# Reading the interface between a minibinder and a Burkholderia DUF4276 protein

A phenylalanine is the landmark of this site on the target, a DUF4276 family protein from Burkholderia. It sits on an alanine-rich helix beside a strand carrying lysine, glycine and arginine, and an 85-residue minibinder meets this surface with three strands of its own.

Target sequence: MYIVITEDQTDFDAIKIIIRRLAGNPNLTVKGRGLGGAGEIKNKGAAIITAFVSNETKGCIVVRDCDGRDSEGKFRSLKSDVFDKIDFKQKPPYCIVLPKHELEAWYLADIGCVTNVWPQWRPTEKYNQPESIENAKEELFKISRVKKLQPRYATSDGASIAKYLDLSTVRRKCPSFEPLHILITRSEGNV

Starting binder: MSALQKRVGRELDKELLKLQKRARKEGLSFQEIEAEAEKIAKAVAKLFGVELKNKAVTVKGHVKVVIWTNDPGGDARILSYMQIT

Predicted complex (target, then binder):
Amino acid sequence: MYIVITEDQTDFDAIKIIIRRLAGNPNLTVKGRGLGGAGEIKNKGAAIITAFVSNETKGCIVVRDCDGRDSEGKFRSLKSDVFDKIDFKQKPPYCIVLPKHELEAWYLADIGCVTNVWPQWRPTEKYNQPESIENAKEELFKISRVKKLQPRYATSDGASIAKYLDLSTVRRKCPSFEPLHILITRSEGNV
Amino acid sequence: MSALQKRVGRELDKELLKLQKRARKEGLSFQEIEAEAEKIAKAVAKLFGVELKNKAVTVKGHVKVVIWTNDPGGDARILSYMQIT
Repeated sequence: MYIVITEDQTDFDAIKIIIRRLAGNPNLTVKGRGLGGAGEIKNKGAAIITAFVSNETKGCIVVRDCDGRDSEGKFRSLKSDVFDKIDFKQKPPYCIVLPKHELEAWYLADIGCVTNVWPQWRPTEKYNQPESIENAKEELFKISRVKKLQPRYATSDGASIAKYLDLSTVRRKCPSFEPLHILITRSEGNV
Repeated sequence: MSALQKRVGRELDKELLKLQKRARKEGLSFQEIEAEAEKIAKAVAKLFGVELKNKAVTVKGHVKVVIWTNDPGGDARILSYMQIT
């Protein structure tokens, strides 16, 4: 069982699928949710993790966007605001996942996979450094448009994309993915 | 969140606010707060016909109550959270 806290529910839904895929277990229990912003993570994160931790907890994950700035400072703040407040005899392993701008950078890392979700969408764009994109969400909206129509992509589609992502490709292109990969593979005994 | 879960959350917030005021005025212990939170969760669960789980925890010397429901997939949806002390 893993505890996951994100800024919003659509990120939580995508991260849950990614954890299950990394663990090789589609029935893996994931507790938590999107909290509605960084302030909610600061105010409620420690209490929620404390309430959900059990002898079955293999890890705790907090996900927050960096807005392209000071990832080290945001790491220290989240560690202090959430994990350092928790007084367990046996604290479960944890990681802090900090997409440089937005989680959508992970989807852009393997953008070709969207054809599995939308068969008529066959993107030609390539993103070698997707975490350098200042507004990955807007880029994804832009390239998902057909003519003058609304974007095919909505943030609620993140979970559908997460089913088909090549996670090795995401890991190679997105440094923010590495803490999650390490945590899950260590905790599940995978290499 | 469903419309039902939002109504349940509002009722829980109302009852936990009453517990918070009483706990601060009367100096309730952790065990007393936990027992009252469980009574609240059970009463609201019965009123709305839903399953609720609850826990009291201490974080940095403050007692906090978390009340949630499990989704069919086993995910926990927090319906109410309150710092009591």

All structures and effects on binding here are computed, so treat them as reasonable guesses rather than measurements. Each step makes one substitution in the running best.

## Strand 3 around the target's F52

Step 1 is A76→V, on binder strand 3, where the alanine rests against the target's K31 and F52. Relative to the running best, the substitution makes the predicted interaction much weaker. The variant has no reliable pose, so I can only infer that a side chain branching right next to the backbone crowds this spot.

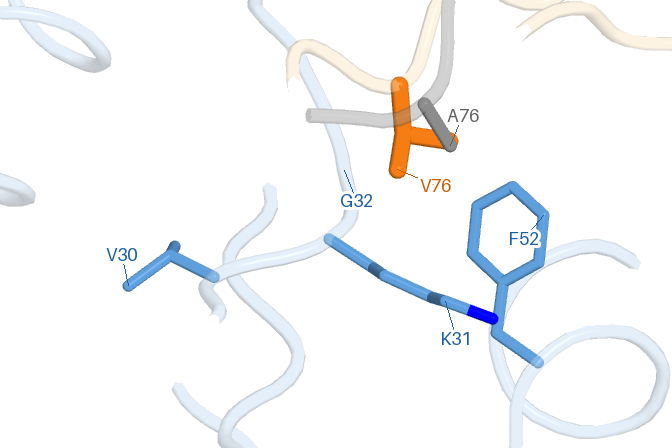
A76→V laid onto the earlier design's pose, with the old side chain gray, the new one orange, and target residues V30, K31, G32 and F52 blue. Only one of the repeated predictions is pictured each time, with dashes for its possible hydrogen bonds; only those that persist from model to model count as bonds in the text.

Step 2, A76→R, gives the same position beside K31 and F52 a long, charged side chain. Predicted affinity goes down, and again the binder cannot be placed with confidence. Both the bulk and a positive charge near the target's K31 could contribute. A76 stays.

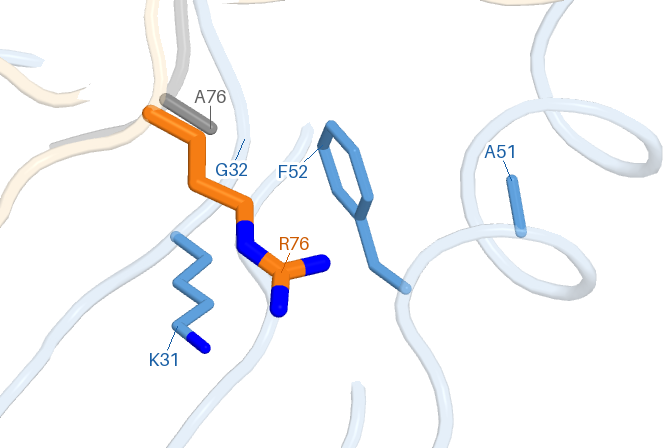
A76→R with target residues K31, G32, A51 and F52.

Step 3 is I78→R, at an isoleucine that lies against the target's R33, I48 and F52. Swap it in and the design is expected to end up a much weaker binder, with no dependable pose. Arginine probably forces a charge onto the hydrophobic I48 and F52, next to the like charge of R33.

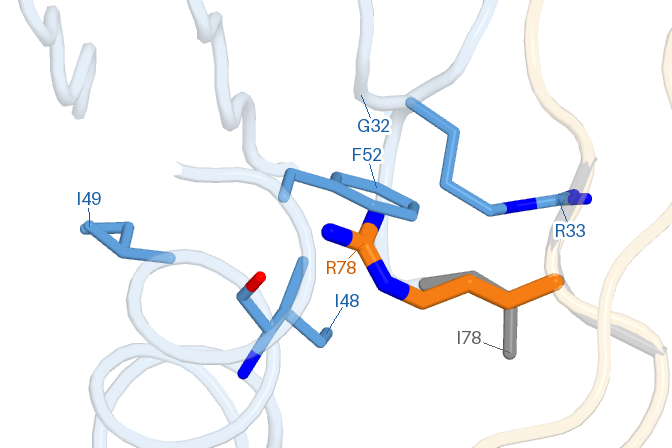
I78→R laid onto the earlier design's pose, with target residues G32, R33, I48, I49 and F52.

## The sheet over the target helix

Step 4, V57→H, moves to binder strand 1, where the valine covers the target's A47, T50 and A51. The variant's predicted engagement with the target fades sharply, and its placement is uncertain. These small target residues presumably let the helix come close, leaving little room for a polar ring.

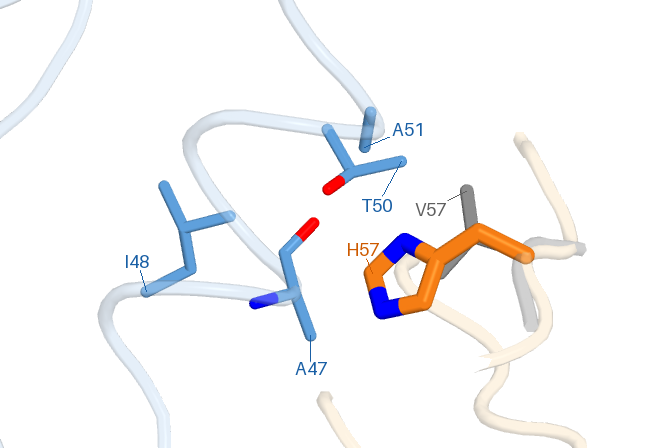
V57→H laid onto the earlier design's pose, with target residues A47, I48, T50 and A51.

Step 5 is K64→N on strand 2, where the lysine touches the target's A47. Relative to the running best, it makes the modelled interaction neither stronger nor weaker. Asparagine still reaches A47, and the binder's K55 gains a hydrogen bond to the backbone of target A51. Lysine's charge seems dispensable here, but the starting design remains the running best.

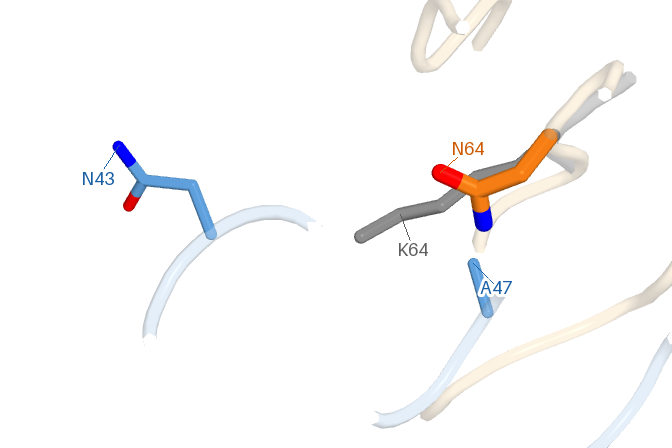
K64→N with target residues N43 and A47.

Step 6, Y81→V, replaces a strand 3 tyrosine that leans on the target's K44 and A47 and hydrogen bonds to the backbone of N43. Under this substitution, predicted affinity goes up a great deal, and V81 is carried forward.

Valine keeps the K44 contact and meets the target's I48. Meanwhile the binder's K64 takes over the hydrogen bond to N43, its V66 reaches target A47, and its I78 reaches target G32. My reading is that the compact side chain lets the whole sheet settle more snugly.

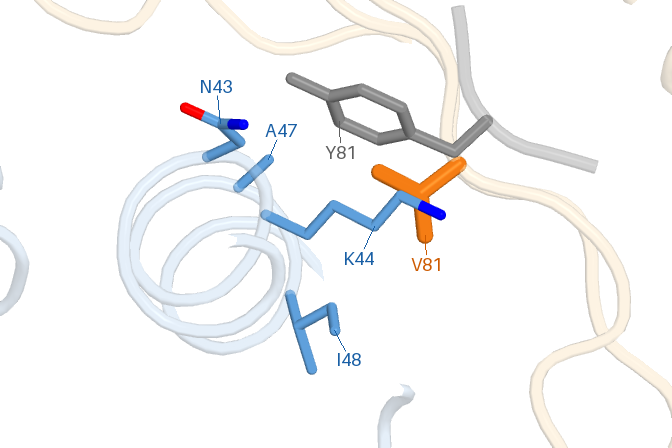
Y81→V with target residues N43, K44, A47 and I48.

## Helix 1 and the two ends of the strand 3 patch

Step 7 is L4→F in binder helix 1, where the leucine has no lasting contact with the target. Swap it in and the design is predicted to bind much like the running best. Phenylalanine makes no steady contact either, which probably explains the indifference. L4 stays.

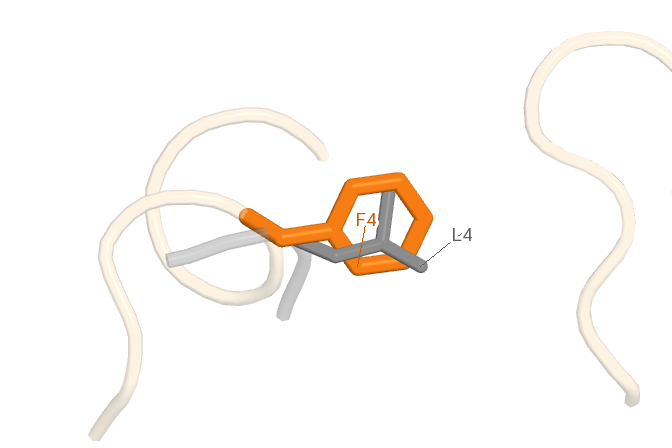
L4→F, with no target residue close enough to be drawn.

Step 8, V81→Q, alters the valine now sitting against the target's K44 and I48. This variant's computed engagement falls steeply, and no trustworthy pose emerges. A longer side chain ending in a polar amide is probably a poor partner for I48, so V81 is retained.

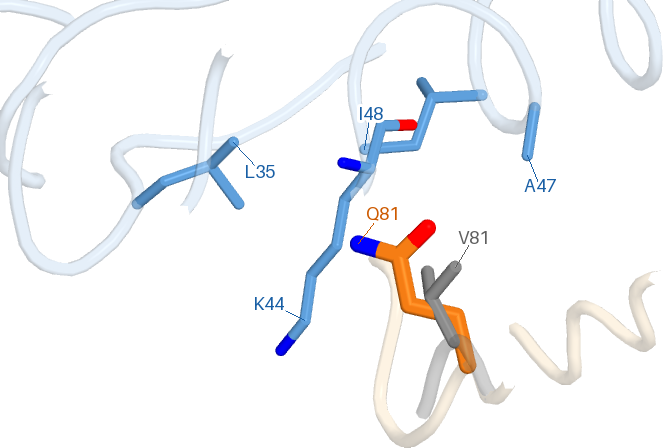
V81→Q laid onto the earlier design's pose, with target residues L35, K44, A47 and I48.

Step 9 is A76→K, back at the alanine facing the target's K31 and F52. Relative to the running best, it makes the predicted interaction weaker. Lysine touches the same residues, so the contacts alone don't explain the loss. As with arginine, I suspect extra size and a like charge near K31.

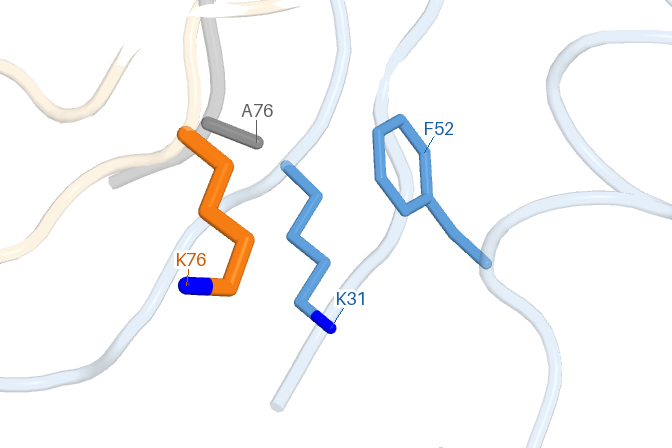
A76→K with target residues K31 and F52.

## Strand 1 and its loop

Step 10, K60→R, changes a binder loop residue that lies against the target's K85. Under this substitution, modelled affinity holds steady. Arginine keeps both the contact and the charge, so it apparently offers nothing new, and K60 stays.

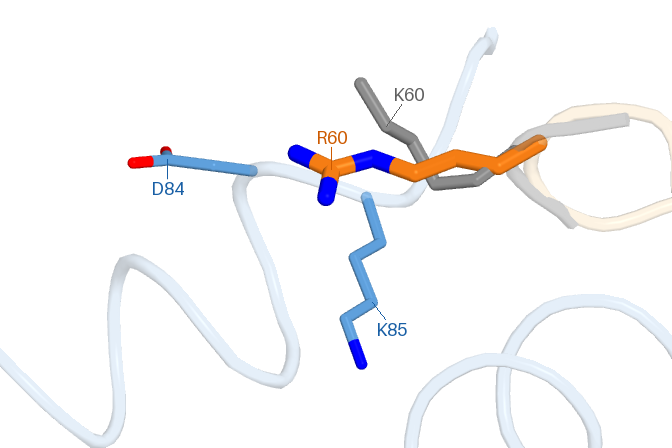
K60→R with target residues D84 and K85.

Step 11 is V59→F, at a strand 1 valine touching the target's A46, A47 and K85. Swap it in and the design is predicted to be a far weaker binder, without a convincing pose. Phenylalanine is also hydrophobic, so shape is the likelier problem: its ring may prop the strand away from the helix.

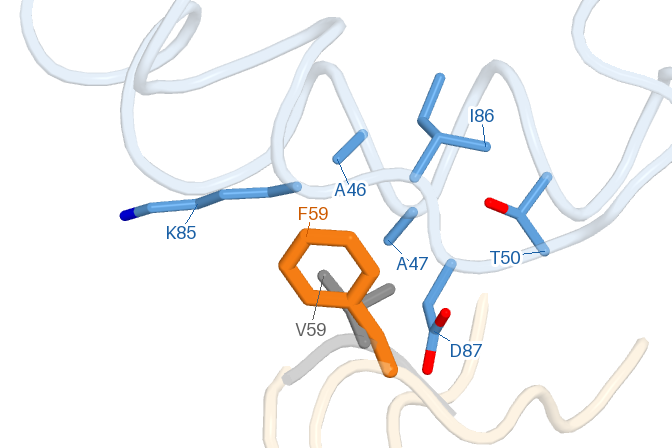
V59→F with target residues A46, A47, T50, K85, I86 and D87.

Step 12, V57→Y, revisits the valine over the target's A47, T50 and A51. The variant's engagement is expected to fade badly, and its position on the target is unresolved. Histidine and tyrosine fare alike here, which suggests a gap too narrow for rings. Both strand 1 valines stay.

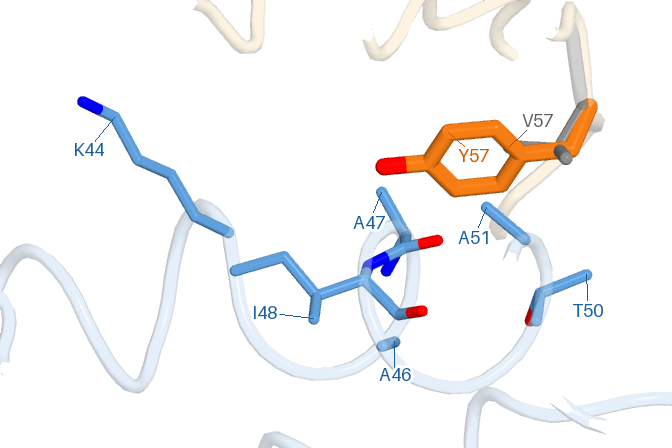
V57→Y laid onto the earlier design's pose, with target residues K44, A46, A47, I48, T50 and A51.

## Across the target's strand and helix

Step 13 is R77→L on binder strand 3, where the arginine only grazes the target's Q9. Relative to the running best, it makes the predicted interaction stronger, and L77 is carried forward.

Leucine itself merely brushes Q9 and G32, but the neighbouring binder residue A76 gains a backbone-to-backbone hydrogen bond with target G32. The benefit may therefore be indirect. Removing a positive charge near the target's K31 and R33 could help the two strands draw together.

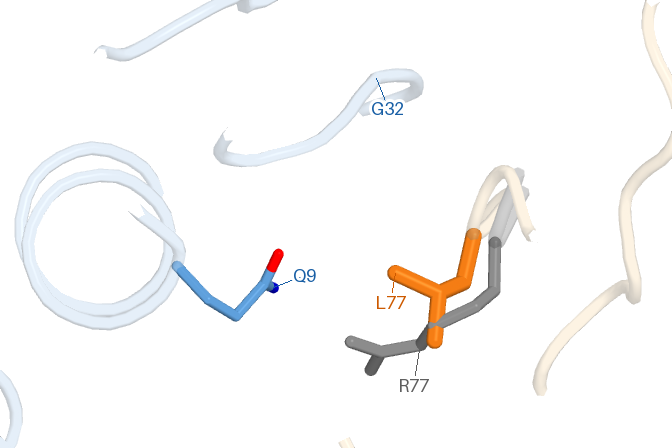
R77→L with target residues Q9 and G32.

Step 14, V59→Y, replaces the valine that now rests on the target's A46 and A47. Under this substitution, predicted affinity drops sharply, with no reliable pose to inspect. The result echoes phenylalanine and again points to a size limit at this position.

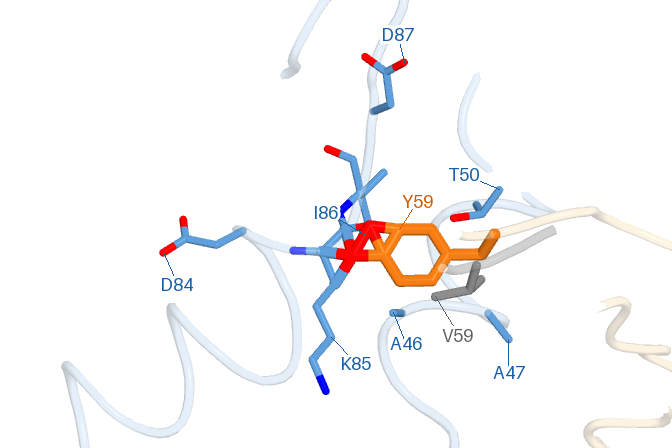
V59→Y with target residues A46, A47, T50, D84, K85, I86 and D87.

Step 15 is A76→W, at an alanine that now combines its contacts to target K31 and F52 with the backbone bond to G32. Swap it in and the design ends up a weaker binder in the prediction, so A76 stays.

Tryptophan still touches K31 and F52, but the G32 bond disappears, as does a hydrogen bond from the binder's D75 to the backbone of target V30. Bulk seems to push the backbones apart. Alanine outranks every replacement tried, and valine may cost most because its branch cannot swing away as a longer side chain can.

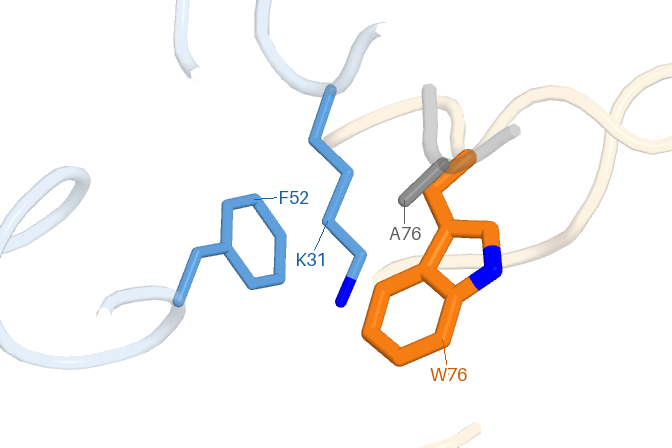
A76→W with target residues K31 and F52.

Step 16, K64→W, replaces the strand 2 lysine that touches the target's A47 and hydrogen bonds to the backbone of N43. The variant's predicted engagement intensifies, and it becomes the running best.

Tryptophan lies against target K44 and A47. The N43 bond goes, and the binder's V57 and V66 lose touch with A47. Presumably a broad ring along the hydrocarbon part of K44 more than repays those losses, something the small asparagine could not offer.

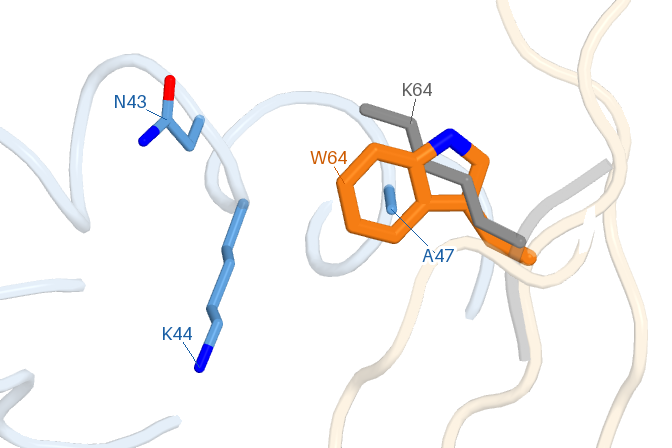
K64→W with target residues N43, K44 and A47.

Step 17 is I78→P. The isoleucine contacts the target's G32, R33, I48 and F52 and shares a backbone hydrogen bond with G32. Relative to the running best, proline makes the computed interaction stronger, and it is kept.

Proline has no backbone NH to donate, and the G32 bond from this position is lost. It still touches all the same target residues, however, and its backbone now hydrogen bonds to R33, while the binder's L79 gives up its own bond to that arginine. Proline often disrupts strands, but here it may lock in a suitable backbone shape while staying nonpolar, unlike the arginine tried earlier.

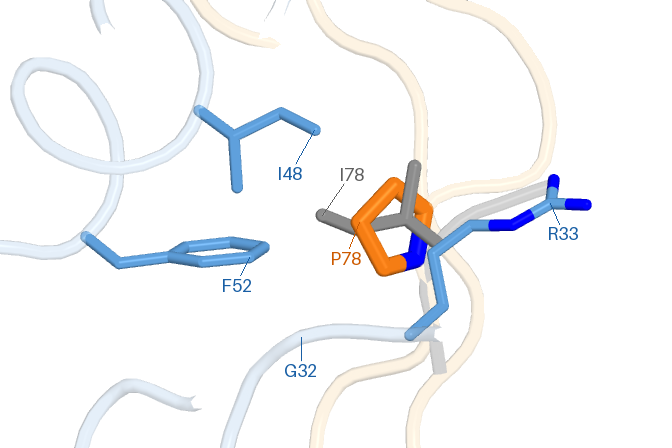
I78→P with target residues G32, R33, I48 and F52.

## What this target wants

The best design overall is K64→W + R77→L + I78→P + Y81→V. It is predicted to bind far better than the start, and its interface is modelled with confidence.

Final binder: MSALQKRVGRELDKELLKLQKRARKEGLSFQEIEAEAEKIAKAVAKLFGVELKNKAVTVKGHVWVVIWTNDPGGDALPLSVMQIT

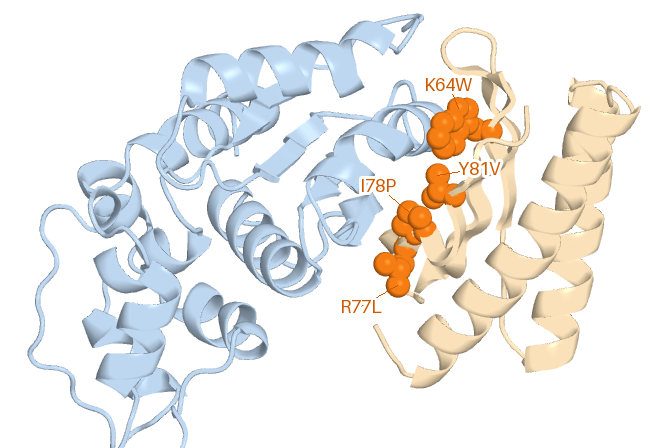
The whole final complex, with the target pale blue, the binder pale orange, and the side chains that differ from the start as orange spheres.

Against the target helix, the predictions favor compact hydrophobic side chains: binder V57 on T50 and A51, V59 on A46 and A47, and V81 on K44 and I48. A large ring is favored at binder position 64, where it can lie across K44 and A47.

Along the target strand, they favor close backbone contact. That means alanine at binder position 76 to pair with G32, leucine over arginine at 77, and a nonpolar residue at 78 against I48 and F52, with proline the best of those tried.

The binder's W68 on F52, V66 on A47 and A51, K55 on A51, and D75 in salt bridges with K16 and R20 also line the modelled interface, though no step tests them. Binder positions 4 and 60 are indifferent to the substitutions tried.

The predictions argue against rings at binder positions 57 and 59, enlarging 76 (especially to valine), arginine at 78, and tyrosine or glutamine at 81.